# Side-chain changes in a nanobody designed against UPF0102 protein NSCAC_1430

Target, UPF0102 protein NSCAC_1430 from Candidatus Nitrosacidococcus tergens: MNKNMNKGIQAEQLACDYLLAYGLSLIQRNYRCPYGEIDLIMEDRDSLIFIEVRYRTHNSFGSALESITTIKQHKIITTAQHYLHKMERIDKPCRFDAIGITPKQGGNSRIIWLVNAFQLN

Starting nanobody (VHH): DVQLVESGGGLVQPGGSLRLSCAASESVVSLNPMAWYRQGPGEQRELVAVIGTKGYTFYADSVKGRFTISRDNAKNMVYLLMSNLRPEDTAVYYCNRGEEDPWGQGTQVTVSS

The two are predicted to dock like this:
């Protein structure tokens, strides 16, 4: 196991707390199905928001929000469709956001929230 | 523009406590998430704490358990109660609505032995 697994768990909690404070409501964490997983499922009024949390150790500008690969996007989308079907919410508006977390000197991380980081085809 | 005025800073020994206050020129505290930021010597401004309209809070890891953000909607005020202060907490502290408003002068907190 790489040591970044604990950083990923901390990053998800940090993202969740941040998004709750900015008005989203938590539905579920770490939804998994055979096709993939989704870090956070949240709601903003009537819209479902599927959130990918990205933790990066590099400090280059934009690195925490490096584009999510097409393969990863497909897995997230397929997993979201699985969730929508299983929960009988296929008529609910949804979007895909990303939270980028980049460590800073002194221990506190920078958080970047990208709304509509990618879309359904 | 909403003006935000920070106060309550000062010089304090390690382990000490301070309460910072943020007065808003308009009735915006009840309608918006409100946040405290800080900027240390030679550092970029960083987020310290957020309080949402529903009462959810966010804290940077370095201050969690030591700092408490709160609001008084009737007085249009935001507070940051800082306990168990450390030299690393030395900074100018600012409040804002997610960086949408002009930054105020801030209030200096200095923690030194």
């Amino acid at each position: 196991m790489n040591k970044n697994m604990n950083k990923g768990i901390q990053a998800e909690q940090l993202a969740c707390d941040y998004l709750l404070a900015y008005g989203l409501s938590l539905i579920q964490r770490n939804y998994r199905c055979p096709y993939g997983e989704i870090d956070l499922i949240m709601e903003d009024r009537d819209s479902l928001i599927f959130i990918e949390v990205r933790y990066r150790t590099h400090n280059s500008f934009g690195s925490a929000l490096e584009s999510i690969t097409t393969i990863k996007q497909h897995k997230i989308i397929t997993t979201a469709q699985h969730y929508l079907h299983k929960m009988e919410r296929i008529d609910k508006p949804c979007r895909f956001d990303a939270i980028g977390i980049t460590p800073k000197q002194g221990g506190n991380s920078r958080i970047i929230w990208l709304v509509n980081a990618f879309q359904l085809n | 523009d909403v003006q935000l005025v920070e106060s309550g800073g000062g010089l304090v020994q390690p382990g000490g406590s301070l309460r910072l206050s943020c007065a808003a020129s308009e009735s915006v505290v009840s309608l918006n998430p409100m946040a405290w930021y800080r900027q240390g010597p030679g550092e970029q401004r960083e987020l310290v704490a957020v309080i949402g309209t529903k009462g959810y809070t966010f804290y940077a890891d370095s201050v969690k358990g030591r700092f408490t953000i709160s609001r008084d909607n009737a007085k249009n005020m935001v507070y940051l109660l800082m306990s168990n202060l450390r030299p690393e907490d030395t900074a100018v502290y600012y409040c804002n609505r997610g960086e949408e408003d002009p930054w105020g002068q801030g209030t200096q907190v200095t923690v030194s032995s």

The site centres on a target helix carrying L14, D17, Y18, L20, A21 and Y22. In the binder's CDR2, F58 lies against target L14, D17, Y18 and the strand residue I111, while V50 covers target A21 and Y22, and Y56 rests on target L20. Binder P33, in CDR1, also meets target Y22. From the framework, L47 contacts target Y18, and K64 forms a salt bridge with target D17. The target loop residue N108 sits against binder A60 and hydrogen-bonds to binder E46 and S62.

All structures and effects on binding are computational judgements of a predicted interface, not measurements. Residues are numbered sequentially along each chain rather than by an antibody scheme. Each variant is made from and compared with the working design, the best so far, which is initially the starting nanobody.

## 1. P33->A and F58->N

With P33->A in CDR1 and F58->N in CDR2, the modelled interface deteriorates sharply, and the binder cannot be placed reliably. Alanine offers target Y22 less surface than proline, and a small polar asparagine is probably a poor substitute for the ring lying against target L14, Y18 and I111.

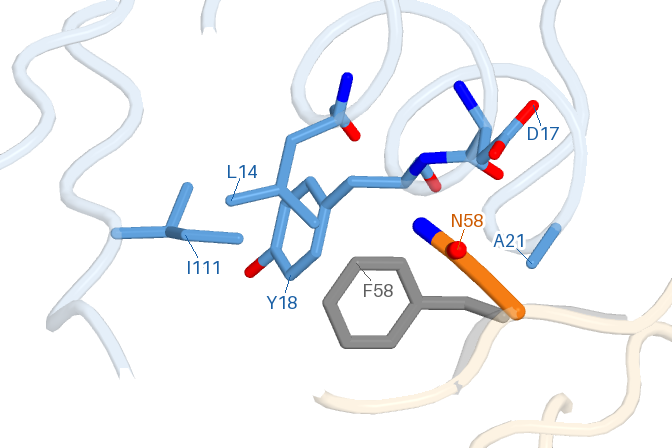
Binder F58->N is overlaid on the earlier pose, with the old side chain gray, the new one orange and target L14, D17, Y18, A21 and I111 blue. In every panel, a dashed line is a polar contact in that particular model; a bond that most other predictions lack is treated as absent in the text.

## 2. F58->I and Y59->L

The adjacent CDR2 changes F58->I and Y59->L greatly reduce predicted binding. No dependable pose emerges. Isoleucine remains hydrophobic, but its branched shape may not reproduce the flat ring's fit beside target Y18. Binder Y59 only grazes target L14, although its replacement could also contribute.

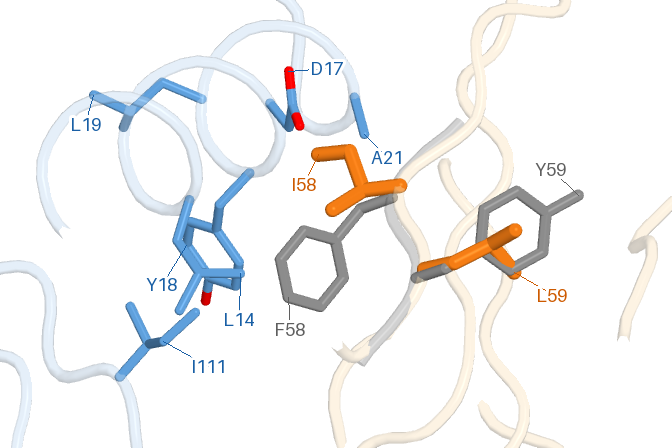
Binder F58->I and Y59->L are superimposed on the earlier pose beside target L14, D17, Y18 and I111.

## 3. Y56->Q and G98->M

Pairing Y56->Q in CDR2 with G98->M in CDR3 makes the modelled interface much worse, leaving the binder's placement uncertain. Glutamine offers target L20 a flexible polar group in place of an aromatic face, while methionine adds bulk where glycine brushes target Y22. Either could be responsible.

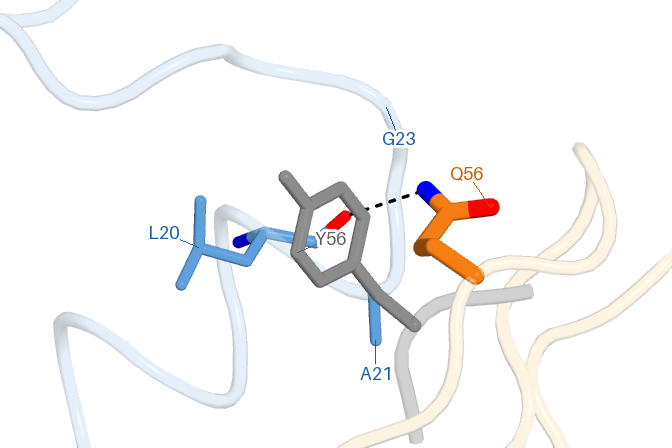
Binder Y56->Q is shown with target L20, A21 and G23.

## 4. G52->V and F58->M

Predicted binding falls steeply with the CDR2 changes G52->V and F58->M, and no convincing complex forms in the model. Binder G52 lies just within reach of target A21, so valine may crowd the helix. Methionine is nonpolar but lacks the rigid face that phenylalanine presents to target Y18 and I111.

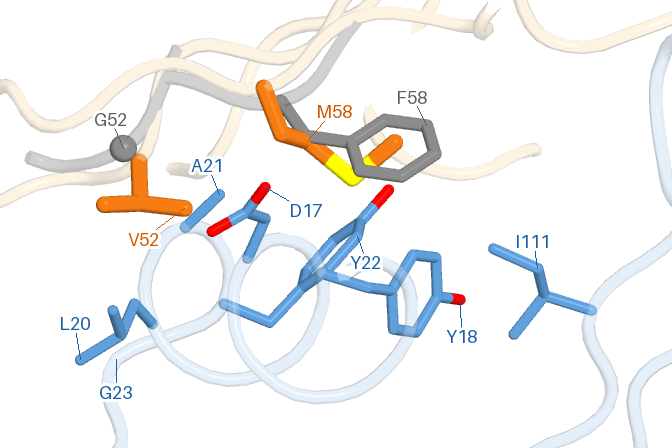
Binder G52->V and F58->M are laid onto the earlier pose near target Y18, L20, A21 and I111.

## 5. Y56->L and F58->G

Combining Y56->L and F58->G in CDR2 severely degrades the modelled interface. The binder has no reliable orientation. Leucine could in principle suit target L20, but glycine removes the whole side chain that spans the target helix and I111, and may also loosen the binder's backbone.

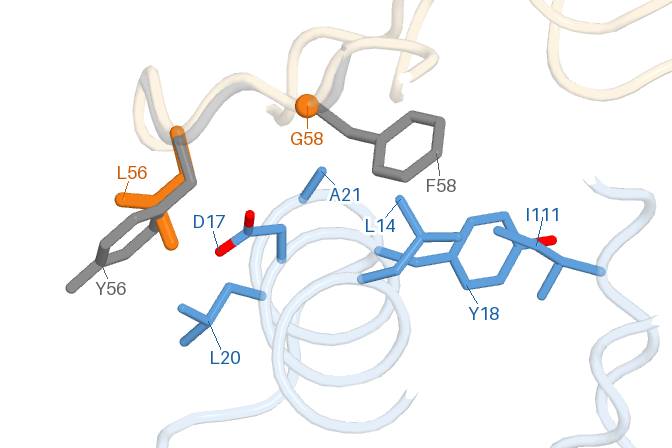
Binder Y56->L and F58->G are overlaid on the earlier pose with target L14, Y18, L20 and I111.

## 6. P33->V and Y56->L

P33->V in CDR1 and Y56->L in CDR2 leave predicted binding far lower, with no trustworthy pose. The residues that face target Y22 and L20 both remain hydrophobic, which suggests that shape, or proline's restraint on the backbone, also matters. Keeping binder F58 is not sufficient.

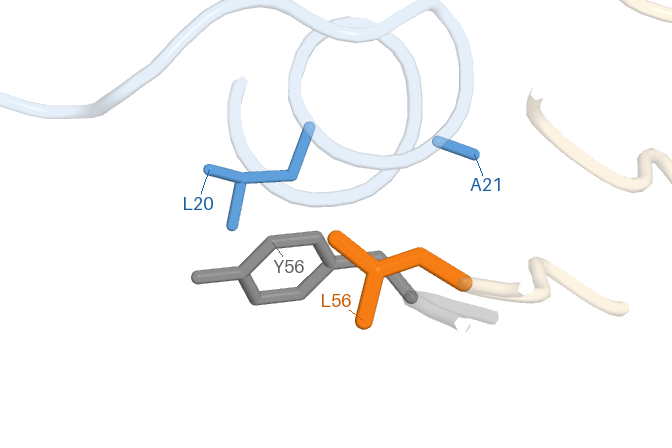
Binder Y56->L appears beside target L20 and A21.

## 7. G52->L and Y59->R

The modelled interface deteriorates heavily when CDR2 takes G52->L and Y59->R, and the pose becomes uncertain. The original residues make only glancing contact with target A21 and L14, respectively. Leucine may not fit the space left by glycine, and arginine could bring a charge close to nonpolar surface.

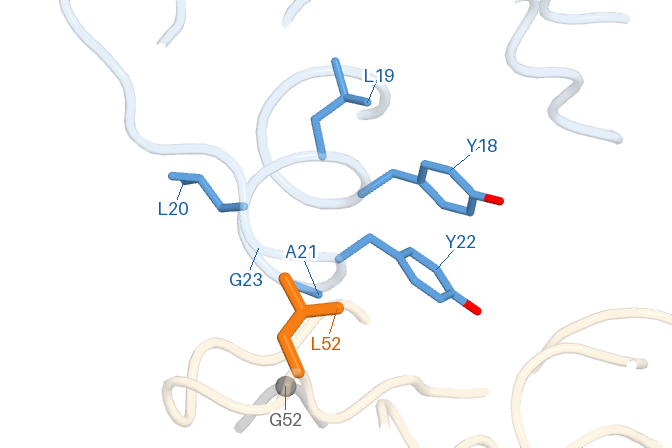
Binder G52->L is placed on the earlier pose alongside target Y18 through G23.

## 8. Y56->I and G98->R

With Y56->I in CDR2 and G98->R in CDR3, predicted binding is improved, and both changes enter the working design. Binder I56 keeps the contact with target L20 and adds A21, plausibly because a compact, branched hydrocarbon suits this aliphatic patch. Binder R98 has no steady partner, whereas glycine lightly touched target Y22.

Elsewhere, binder D61 gains a backbone hydrogen bond to target N108, and the salt bridge from binder K64 to target D17 is lost. The new packing is a possible explanation, but neither change is tested alone.

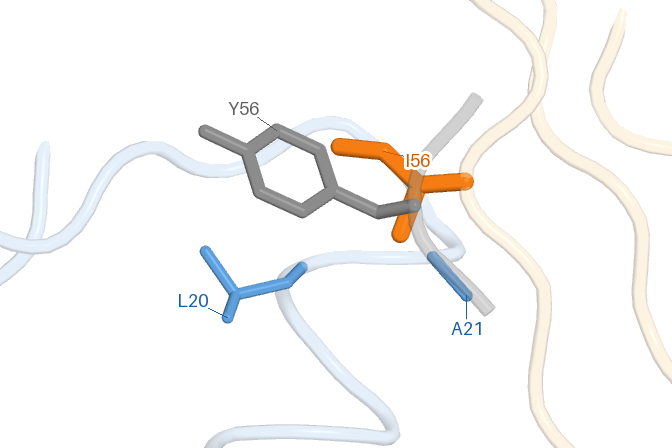
Binder Y56->I is shown with target L20 and A21.

## 9. P33->N and F58->H

Introducing P33->N in CDR1 and F58->H in CDR2 strongly reduces predicted binding and leaves no credible pose. Both changes put polar groups at nonpolar contacts. Asparagine replaces the proline against target Y22, and histidine, although aromatic, may be too small and polar for target L14 and I111.

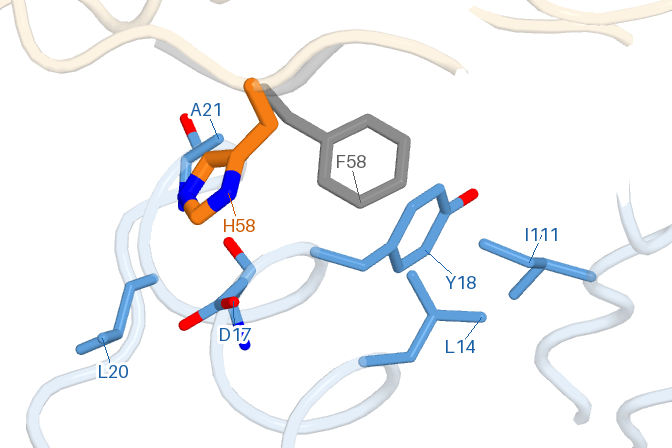
Binder F58->H is superimposed on the earlier pose among target L14, D17, Y18 and I111.

## 10. F58->W and R97->V

F58->W in CDR2 together with R97->V in CDR3 gives a much poorer modelled interface. Tryptophan still reaches target L14, D17, Y18 and I111, while valine loses only arginine's faint contact with target Y22. These contacts do not explain so large a decline; a strained ring fit or an altered CDR3 is possible.

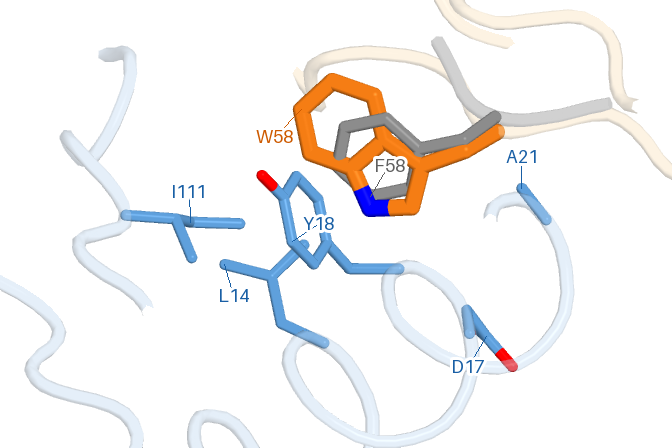
Binder F58->W is drawn with target L14, D17, Y18, A21 and I111.

## 11. P33->W and F58->V

A large drop in predicted binding follows P33->W in CDR1 and F58->V in CDR2, and the binder's position is unresolved. Tryptophan may be too bulky for proline's place against target Y22, while valine is probably too short to span target L14, Y18 and I111.

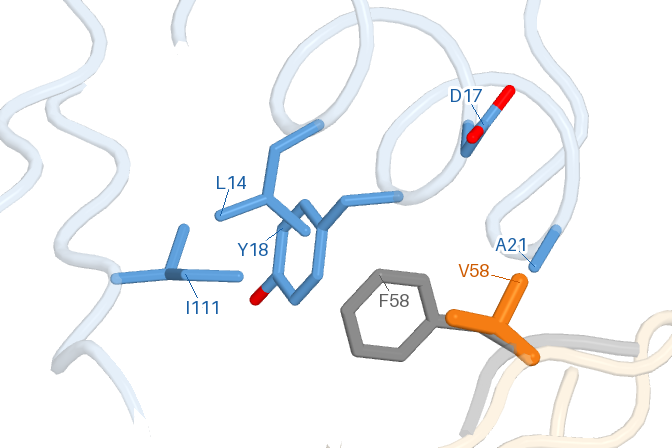
Binder F58->V is laid onto the earlier pose beside target L14, D17, Y18 and I111.

## 12. I56->L and F58->Y

With I56->L and F58->Y in CDR2, the modelled interface deteriorates greatly and has no dependable geometry. Both changes are conservative: leucine shifts the branch point facing target L20 and A21, and tyrosine adds a hydroxyl to the ring near target L14 and I111. At least one of these positions seems to require a close fit.

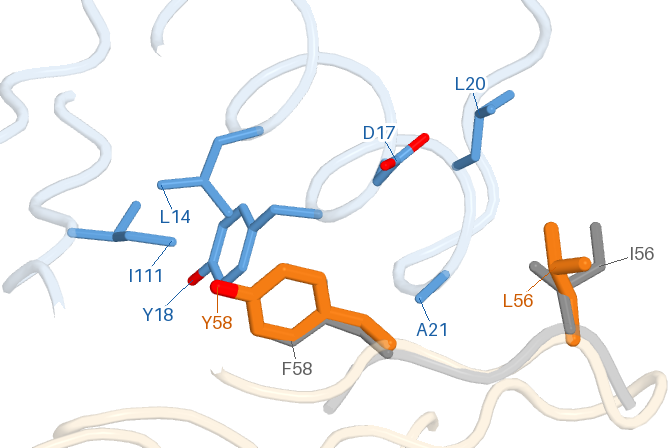
Binder I56->L and F58->Y appear with target L14, Y18, L20, A21 and I111.

## 13. P33->K and G52->P

Predicted binding is much reduced by P33->K in CDR1 with G52->P in CDR2. No pose is well supported. Lysine replaces a compact contact on target Y22 with a long charged chain, and proline may forbid the backbone shape that glycine adopts near target A21.

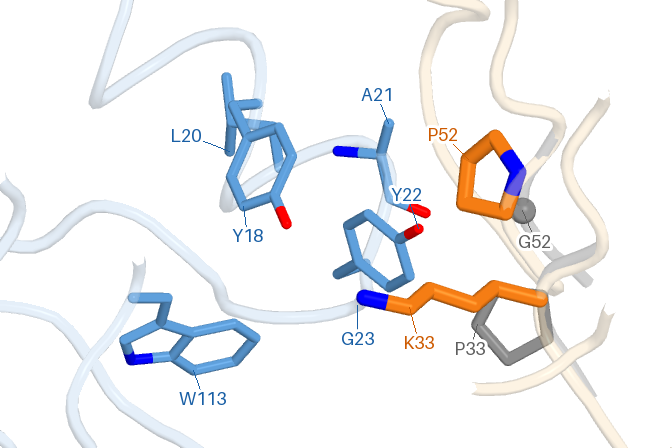
Binder P33->K and G52->P are overlaid on the earlier pose near target L20, A21, Y22 and W113.

## 14. V50->D and R97->I

V50->D in CDR2 and R97->I in CDR3 sharply worsen the modelled interface, and the binder cannot be positioned with confidence. Aspartate would probably be costly to bury where valine covers target A21 and Y22. Binder R97 only skims target Y22, but its replacement may matter too.

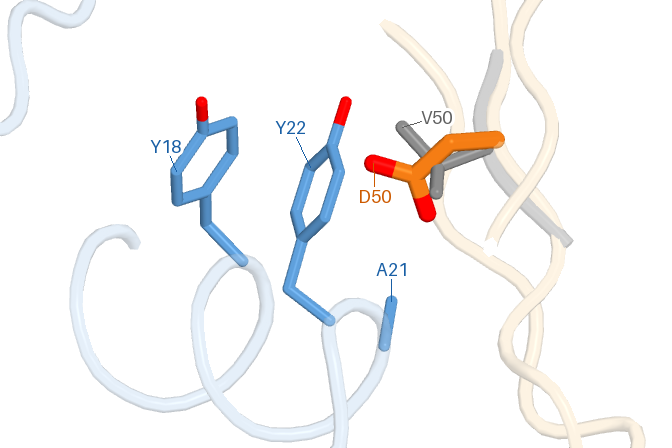
Binder V50->D is placed on the earlier pose with target Y18, A21 and Y22.

## 15. V29->I and E100->K

The modelled interface improves with V29->I in CDR1 and E100->K in CDR3, and both are carried forward. Neither position contacts the target steadily, before or after. However, binder R98 now lies against target Y22 and the strand residue W113, aromatic surfaces that suit arginine's long chain and flat, charged tip. The effect appears indirect: reversing a nearby charge or adjusting loop packing might reposition binder R98.

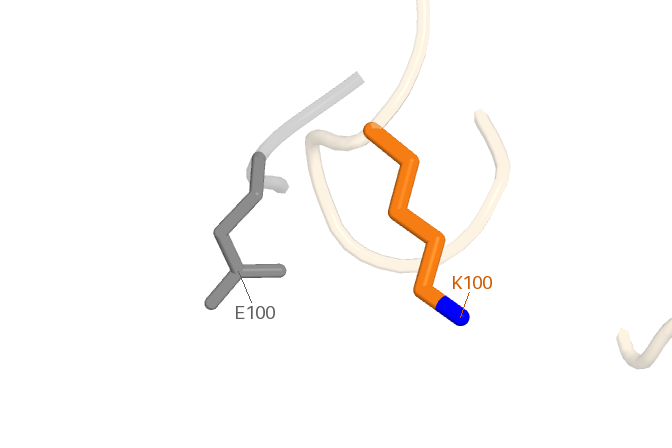
Binder E100->K is shown with no target residue close enough to be drawn.

## 16. V28->I and K54->R

Predicted binding is essentially unchanged by V28->I in CDR1 and K54->R in CDR2, so the working design stays as it is. Neither position has a stable target contact in either form, and each keeps its chemical character, which is consistent with the neutral result.

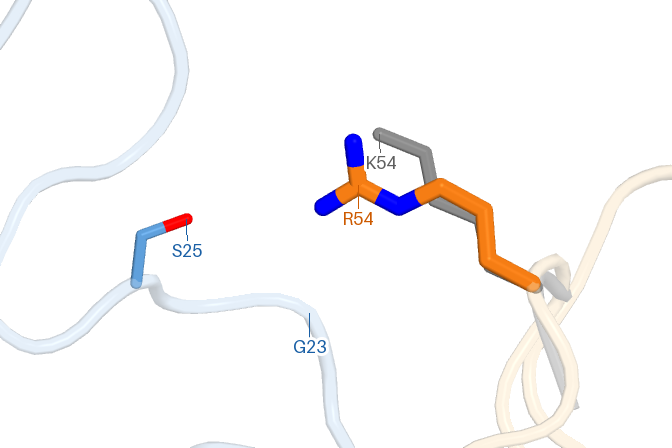
Binder K54->R is shown with target G23 and S25.

## The final design and what the target favors

The best design overall is variant 15: DVQLVESGGGLVQPGGSLRLSCAASESVISLNPMAWYRQGPGEQRELVAVIGTKGITFYADSVKGRFTISRDNAKNMVYLLMSNLRPEDTAVYYCNRREKDPWGQGTQVTVSS

It carries V29->I, Y56->I, G98->R and E100->K. Predicted binding is greatly improved over the start, although confidence in the interface is moderate. In this model, binder E43 and E46 form salt bridges with target K104, which cannot be traced to a particular change.

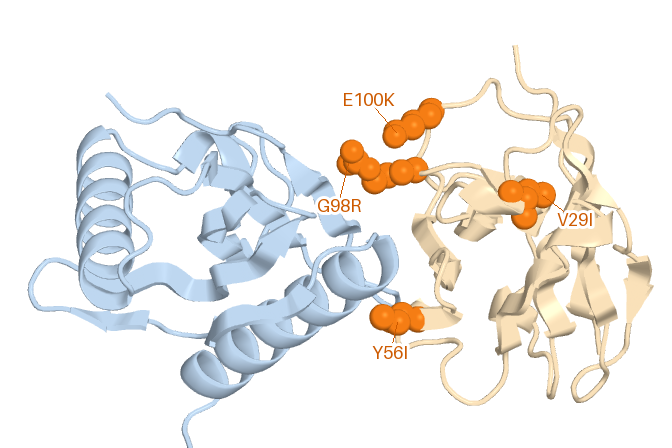
The final complex shows the target in pale blue and the binder in pale orange, with side chains that differ from the start as orange spheres.

The predictions favor closely fitted nonpolar side chains along the target helix. Binder F58 supplies a flat ring against target L14, D17, Y18 and I111, with binder L47 also meeting target Y18. Compact residues at binder P33, V50 and I56 cover target L20, A21 and Y22. Around this core, the favored design has binder R98, accompanied by I29 and K100, reaching target Y22 and W113. Its acidic framework residues face target K104, and its A60, D61 and S62 engage target N108.

The predictions argue against adding charge or polarity to the core, enlarging binder G52, or replacing binder P33 or F58, even with chemically similar residues. Variants replacing binder R97 also fare poorly. Because every change comes paired with another, these preferences are inferences rather than isolated effects of single positions.